A phenylalanine on a helix of TnpV, a protein from Bacillota, is the most distinctive residue of this binding site, where hydrophobic side chains lie among lysines. The binder is a nanobody of 114 residues.

Target sequence: MKRKTKKINNHYVVDEIINHDENGYSGEAIELLAKFENYYEDLVSRQEAIIKEMDKLKAENKTNTVKFKQLFANKLNNSANLLILKQFGIH

Starting nanobody: QVQLQESGGGLVQAGGSLRLSCAASGSISSVNLLGWYRQAPGKQREFVAISIEGEIEYAGSVKGRFTISRDNAKNTVYLQMNSLEPEDTAVYYCNVLKNARFYWGQGTQVTVSA

Predicted structure:
Amino acid sequence: MKRKTKKINNHYVVDEIINHDENGYSGEAIELLAKFENYYEDLVSRQEAIIKEMDKLKAENKTNTVKFKQLFANKLNNSANLLILKQFGIH
Amino acid sequence: QVQLQESGGGLVQAGGSLRLSCAASGSISSVNLLGWYRQAPGKQREFVAISIEGEIEYAGSVKGRFTISRDNAKNTVYLQMNSLEPEDTAVYYCNVLKNARFYWGQGTQVTVSA
């Protein structure tokens, strides 16, 4: 993956071509940004779904099941990813 | 780089208590994911007690008997283990997520005799 931005003073810039039309701005840097945004939103959405399912299993006293342990492992993985992103200021 | 050192393990009779310590070589005040795991002979490593942004979860088999805590001033994570059972016999490991990396200690042996 090639870096799309460079730092100039206190700001990041893209020094490759960004196109503009009636739908907005486009270019390789814009596509890459959207991929990072999609990944972040997927993590958030999956975490909410995992917590909801775990809460359901807790209410049914099914916390010693394979399903619950798998959900908790996934919650842990997603939490680690979100915390790593937050450490880079992505939140 | 963070180095972690567990201590406080040993041999104890069933019904007894132990307190494990995990001393970190650097500050843990900014650490938002940390916990304790254990591995018994011939088994996979399993979680025991995990803190995620201050929200604590325990394995079902230890809930009510074990308590995770931390002392940021001493850069130390603790596991208070009460009402120990022979099934709690394992090597106990602590870990933290810091600087976008997981760090693990070398482990401390806990042996619970009948």
């Amino acid at each position: 993956m090639k870096r799309k931005t460079k730092k100039i003073n206190n700001h990041y810039v893209v020094d490759e071509i960004i196109n503009h039309d009636e739908n907005g701005y486009s270019g390789e840097a814009i596509e890459l940004l959207a991929k990072f945004e999609n990944y972040y939103e997927d993590l958030v959405s999956r975490q909410e779904a995992i917590i909801k399912e775990m809460d359901k299993l807790k209410a049914e006293n099914k916390t010693n099941t394979v399903k619950f342990k798998q959900l908790f492992a996934n919650k842990l993985n997603n939490s680690a990813n979100l915390l790593i992103l937050k450490q880079f200021g992505i939140h | 780089q963070v180095q972690l050192q567990e201590s406080g393990g040993g041999l104890v009779q069933a019904g007894g208590s132990l307190r494990l310590s995990c001393a970190a070589s650097g500050s843990i005040s900014s650490v938002n994911l940390l916990g304790w795991y254990r591995q018994a002979p011939g088994k996979q490593r399993e979680f025991v007690a995990i803190s995620i942004e201050g929200e604590i979860e325990y394995a079902g088999s230890v809930k009510g008997r074990f308590t995770i805590s931390r002392d940021n001033a001493k850069n130390t994570v603790y596991l208070q283990m009460n009402s120990l059972e022979p099934e709690d016999t394992a090597v106990y490991y602590c870990n933290v997520l810091k600087n976008a990396r997981f760090y693990w200690g070398q482990g401390t042996q806990v042996t619970v005799s009948a």

Numbering runs sequentially along each chain, without an antibody scheme. All structures and outcomes here come from a structural model, so they are plausible predictions that no measurement has checked. Each candidate carries replacements in the nanobody and is compared with the baseline, the best design up to that point.

## Positions 50 and 97

Problem: What do Ile50Leu in CDR2 and Leu97Val in CDR3 do together?

Solution: The candidate comes out behind in the prediction. In the baseline, Ile50 rests against the target's Phe72, and Leu97 against its Ala80, Leu83 and Ile84. Both replacements stay hydrophobic but change shape, and valine has less reach. The model finds no reliable pose, and either change could be responsible.

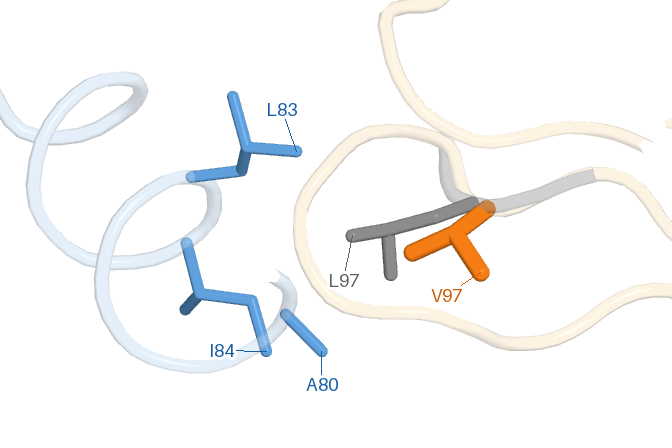
Leu97Val is laid onto the earlier pose, with the old side chain gray, the new one orange, and the target's Ala80, Leu83 and Ile84 blue. These views use one predicted model apiece and draw its polar contacts as dashes; some don't hold up in repeat predictions, and the text doesn't count them.

## Tryptophan at 97

Problem: How does Leu97Trp fare alone?

Solution: It is computed to be unfavorable. Tryptophan puts a rigid double ring where leucine meets the target's Ala80, Leu83 and Ile84. It may be too large for that space, although the pose is too uncertain to show a clash.

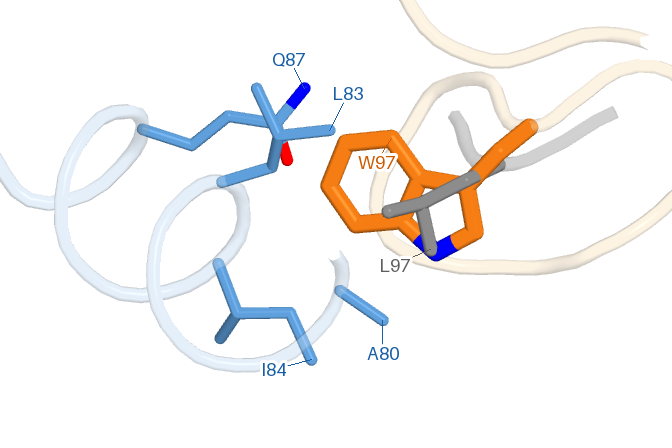
Leu97Trp is shown with the target's Ala80, Leu83, Ile84 and Gln87.

## Aspartate at 33

Problem: What follows from Leu33Asp in CDR1?

Solution: The replacement is predicted to be deleterious. Leu33 lies on a nonpolar patch made by the target's Leu76, Ala80 and Leu83. Burying a charge there would cost it its surrounding water without offering a partner, which probably explains why no dependable pose emerges.

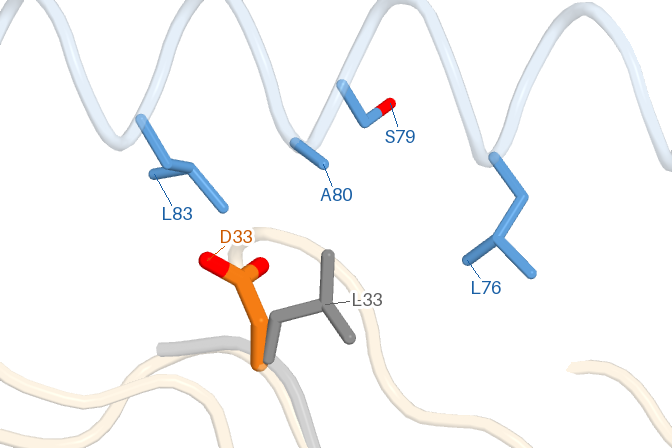
Leu33Asp is overlaid on the earlier pose beside the target's Leu76, Ser79, Ala80 and Leu83.

## Positions 55 and 97

Problem: What is the effect of Glu55Lys in CDR2 with Leu97Phe?

Solution: The pair scores below the baseline. Glu55 forms a salt bridge with the target's Lys75, so lysine would turn an attraction into a repulsion. Phenylalanine meanwhile brings a ring to the patch around the target's Ala80. The placement is uncertain, and although the charge reversal is a natural suspect, the effects cannot be separated.

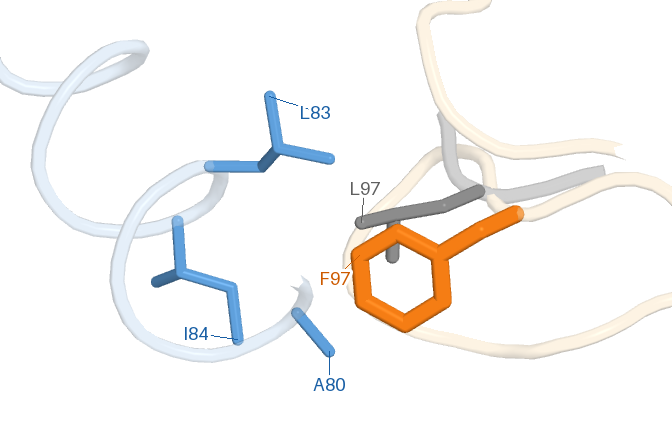
Leu97Phe appears with the target's Ala80, Leu83 and Ile84.

## Isoleucine at 33

Problem: What does Leu33Ile do?

Solution: On this baseline it is predicted to be harmful. Isoleucine has leucine's size but branches closer to the backbone, which could alter the fit against the target's Leu76, Ala80 and Leu83. With no trustworthy pose, the contacts do not explain the result.

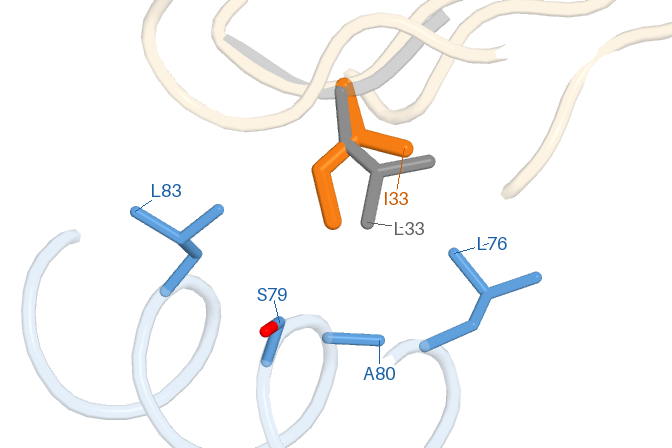
Leu33Ile is drawn beside the target's Leu76, Ser79, Ala80 and Leu83.

## Valine at 50, isoleucine at 97

Problem: How do Ile50Val and Leu97Ile perform together?

Solution: They come out behind in the prediction. One shortens the side chain facing the target's Phe72, and the other moves a branch in the side chain facing its Ala80, Leu83 and Ile84. Both are conservative, yet the model cannot place this candidate with confidence or show which matters.

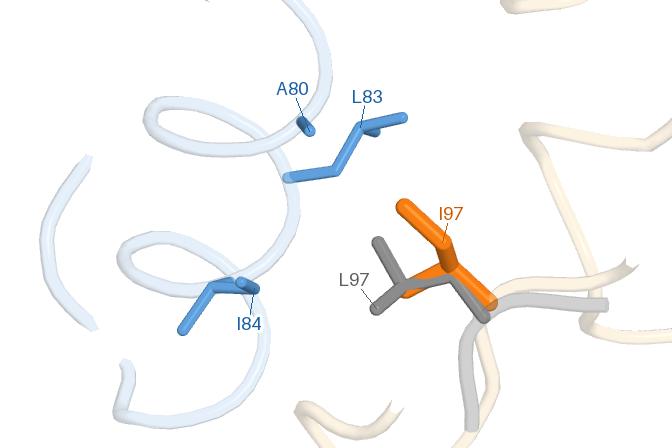
Leu97Ile is shown against the target's Ala80, Leu83 and Ile84.

## Positions 55 and 57

Problem: What happens with Glu55Ile and Glu57Ile in CDR2?

Solution: The combination is computed to be unfavorable. Glu55 pairs with the target's Lys75, while Glu57 pairs with its Lys58 and touches Phe72. Isoleucine could suit the ring but cannot form salt bridges. The lost charge pairing is a likely cause, though the pose is unresolved.

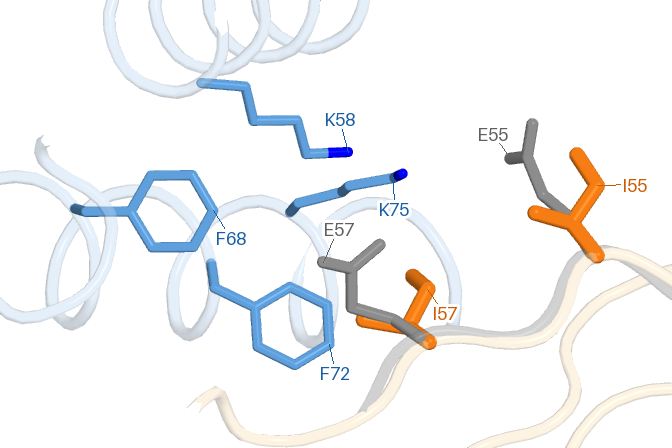
Glu57Ile and Glu55Ile are laid onto the earlier pose near the target's Lys58, Phe68, Phe72 and Lys75.

## Positions 57 and 97

Problem: Where does Glu57Tyr with Leu97Ile stand?

Solution: It scores below the baseline, without a reliable pose. Tyrosine might stack on the target's Phe72, but it gives up the charge that pairs with Lys58. Leu97Ile has already appeared in an unfavorable pair, so tyrosine cannot be singled out.

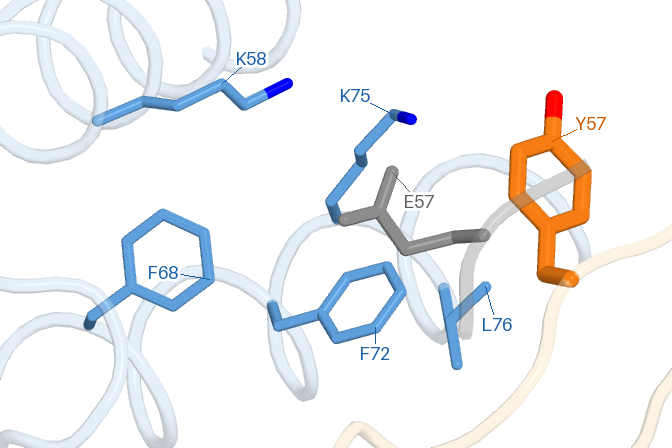
Glu57Tyr is shown among the target's Lys58, Phe68, Phe72, Lys75 and Leu76.

## Isoleucine at 32

Problem: What comes of Asn32Ile in CDR1?

Solution: It is predicted to be deleterious. Asn32 touches the target's Leu83, which seems a reasonable neighbor for a hydrophobic residue. Branching beside the backbone may suit this loop position poorly, but the uncertain pose leaves that a guess.

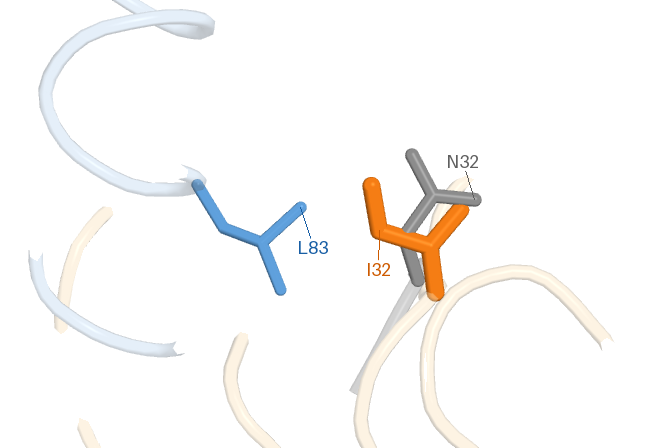
Asn32Ile appears next to the target's Leu83.

## Positions 32 and 53

Problem: How do Asn32Asp and, in CDR2, Glu53Asp fare?

Solution: The candidate comes out behind in the prediction. Both original residues touch the target's Leu83, and Glu53 also forms a salt bridge with its Lys86. Asp32 adds charge beside a nonpolar residue, while the shorter Asp53 may fall short of the lysine. Either could account for the lack of a convincing pose.

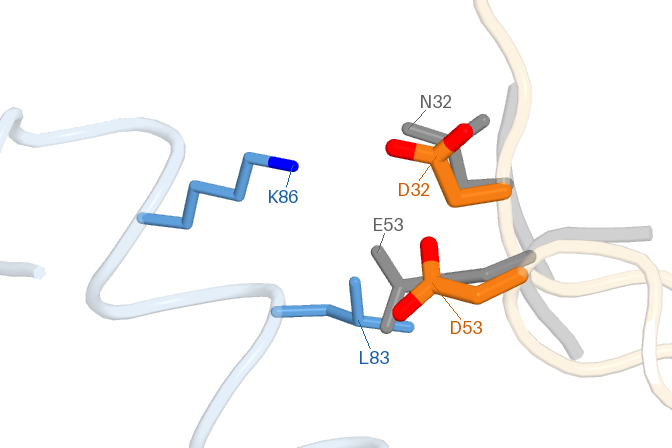
Asn32Asp and Glu53Asp are drawn with the target's Leu83 and Lys86.

## Valine at 50

Problem: What does Ile50Val do by itself?

Solution: It is predicted to be beneficial and enters the baseline. Valine keeps the contact with the target's Phe72, and the nanobody's Ile52 now meets that ring while leaving Leu76. Removing a methyl group may let CDR2 settle more closely around the ring. This also points to Leu97Ile as the liability in their earlier pairing.

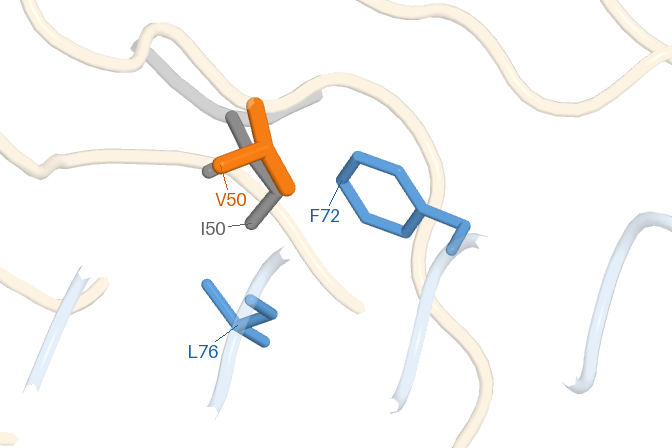
Ile50Val is shown beside the target's Phe72 and Leu76.

## Positions 50 and 101

Problem: What is the result of Val50Ile with Arg101Leu in CDR3?

Solution: The pair scores far below the baseline and has no dependable pose. Isoleucine undoes the favorable change beside the target's Phe72, which probably explains part of the drop. Arg101 has no consistent contact with the target, so the contacts cannot say what leucine contributes.

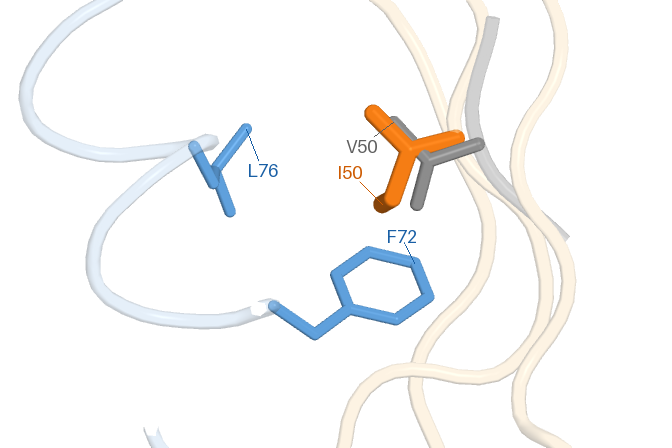
Val50Ile appears with the target's Phe72 and Leu76.

## Tyrosine at 32

Problem: How does Asn32Tyr compare?

Solution: It is predicted to be neutral, and the baseline keeps asparagine. Tyrosine touches the target's Leu83 as asparagine does, and elsewhere the nanobody's Glu57 gains contact with the target's Phe68. The position evidently has room for a ring, but neither that nor the added contact brings a clear computed gain.

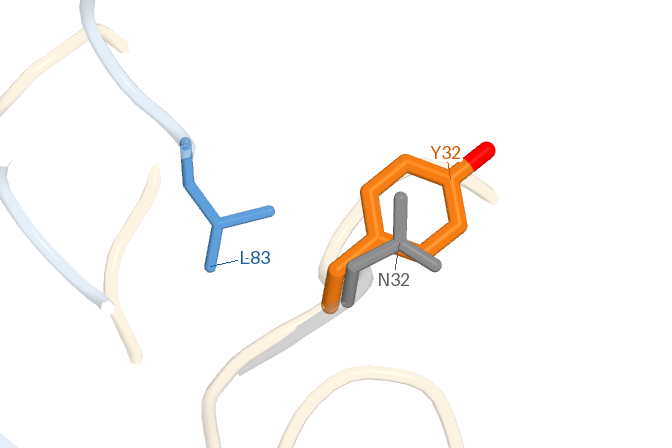
Asn32Tyr is drawn beside the target's Leu83.

## Threonine at 50

Problem: What does Val50Thr change?

Solution: It is computed to be unfavorable. Threonine still touches the target's Phe72, but the nanobody's Ile52 loses its contact with the ring. Threonine is shaped much like valine, with a hydroxyl in place of a methyl, so this spot appears to prefer a nonpolar group.

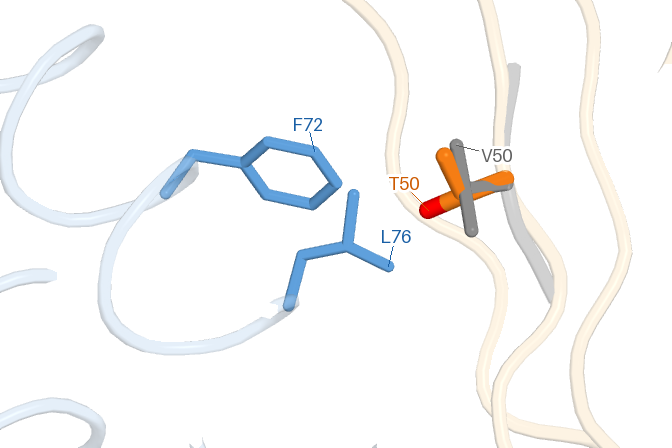
Val50Thr is shown near the target's Phe72 and Leu76.

## Positions 97 and 100

Problem: What do Leu97Phe and Ala100Phe do together in CDR3?

Solution: They come out ahead in the prediction, and both join Val50 in the baseline. Phe97 retains leucine's contacts with the target's Ala80, Leu83 and Ile84. Ala100 rests on the target's Ile84, whereas Phe100 extends to Gln87 and Phe88 as well, plausibly covering more nonpolar surface.

Elsewhere, the nanobody's framework Glu46 gains a salt bridge with the target's Lys69, and its Phe102 leaves Ala80. Neither replacement is tested alone, so the credit belongs to the pair.

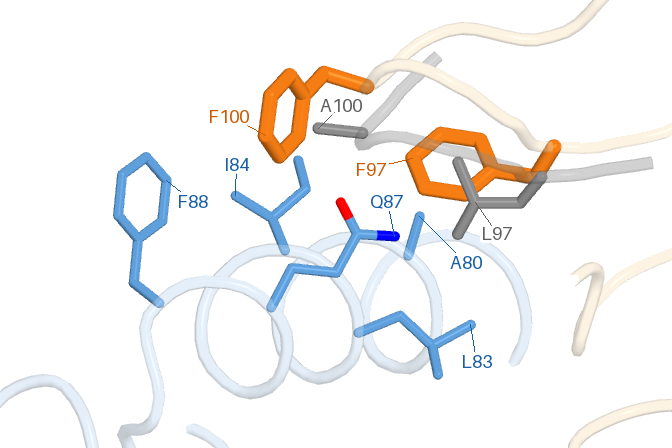
Leu97Phe and Ala100Phe are shown with the target's Ala80, Leu83, Ile84, Gln87 and Phe88.

## Positions 33 and 50

Problem: What follows from Leu33Ala with Val50Ile?

Solution: The pair is predicted to be very harmful, and its placement is unreliable. Alanine removes most of the side chain covering the target's Leu76, Ala80 and Leu83, while isoleucine restores the less favored shape at Phe72. Both probably contribute, in unknown shares.

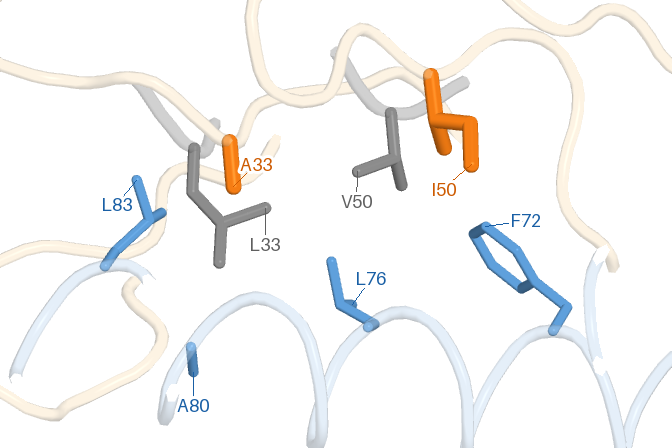
Leu33Ala and Val50Ile appear with the target's Phe72, Leu76, Ala80 and Leu83.

## Aspartate at 52

Problem: How does Ile52Asp in CDR2 fare?

Solution: It scores far below the baseline. Ile52 lies against the target's Phe72 and Ser79, and the model finds no secure pose without it. Aspartate likely both removes hydrophobic packing and presses a charge against the aromatic ring.

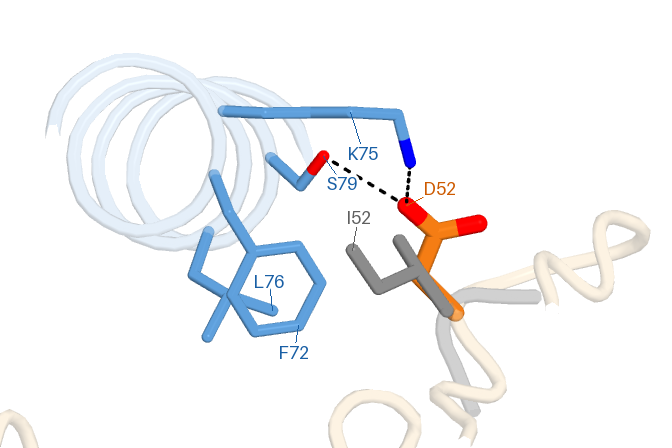
Ile52Asp is drawn among the target's Phe72, Lys75, Leu76 and Ser79.

## Positions 32 and 33

Problem: What is the effect of Asn32Met with Leu33Ile?

Solution: The pair is computed to be favorable and is carried forward. Met32 keeps the contact with the target's Leu83, offering it a flexible, nonpolar chain. Ile33 retains the target's Leu76, Ala80 and Leu83 and adds Ser79. Leu33Ile is unfavorable alone on the starting design, so its effect may depend on Met32 or on the intervening changes, or methionine may carry the gain.

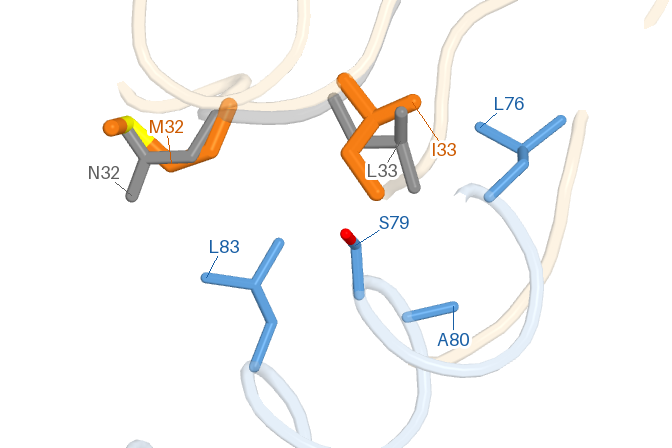
Leu33Ile and Asn32Met are shown with the target's Leu76, Ser79, Ala80 and Leu83.

## The resulting design

This last candidate is the best overall, carrying Asn32Met, Leu33Ile, Ile50Val, Leu97Phe and Ala100Phe. It scores far above the starting design, and its predicted interface is moderately confident.

Final nanobody: QVQLQESGGGLVQAGGSLRLSCAASGSISSVMILGWYRQAPGKQREFVAVSIEGEIEYAGSVKGRFTISRDNAKNTVYLQMNSLEPEDTAVYYCNVFKNFRFYWGQGTQVTVSA

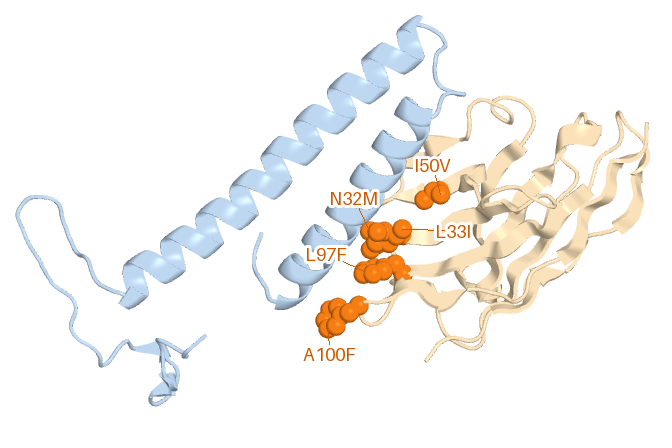
The whole final complex shows the target in pale blue and the binder in pale orange, with side chains that differ from the start as orange spheres.

## What the target wants

The predictions favor hydrophobic cover along the helix. Around the target's Phe72, that means the nanobody's framework Phe47, a small nonpolar valine at 50, and Ile52. Over the target's Leu76, Ala80 and Leu83, they favor a substantial aliphatic residue at 33, here isoleucine paired with Met32. Toward the target's Ile84 and Phe88, they favor Phe97 and Phe100 together.

The target's lysines appear to want acidic partners. The nanobody's Glu46, Glu55 and Glu57 pair with Lys69, Lys75 and Lys58 respectively, and every candidate that replaces Glu55 or Glu57 comes out behind, though always with a second change present.

The predictions argue against aspartate at 33 or 52, threonine or isoleucine at 50, isoleucine at 32, and tryptophan or isoleucine at 97. Even conservative replacements are best judged in context, since Leu33Ile and Leu97Phe each appear in both favorable and unfavorable candidates.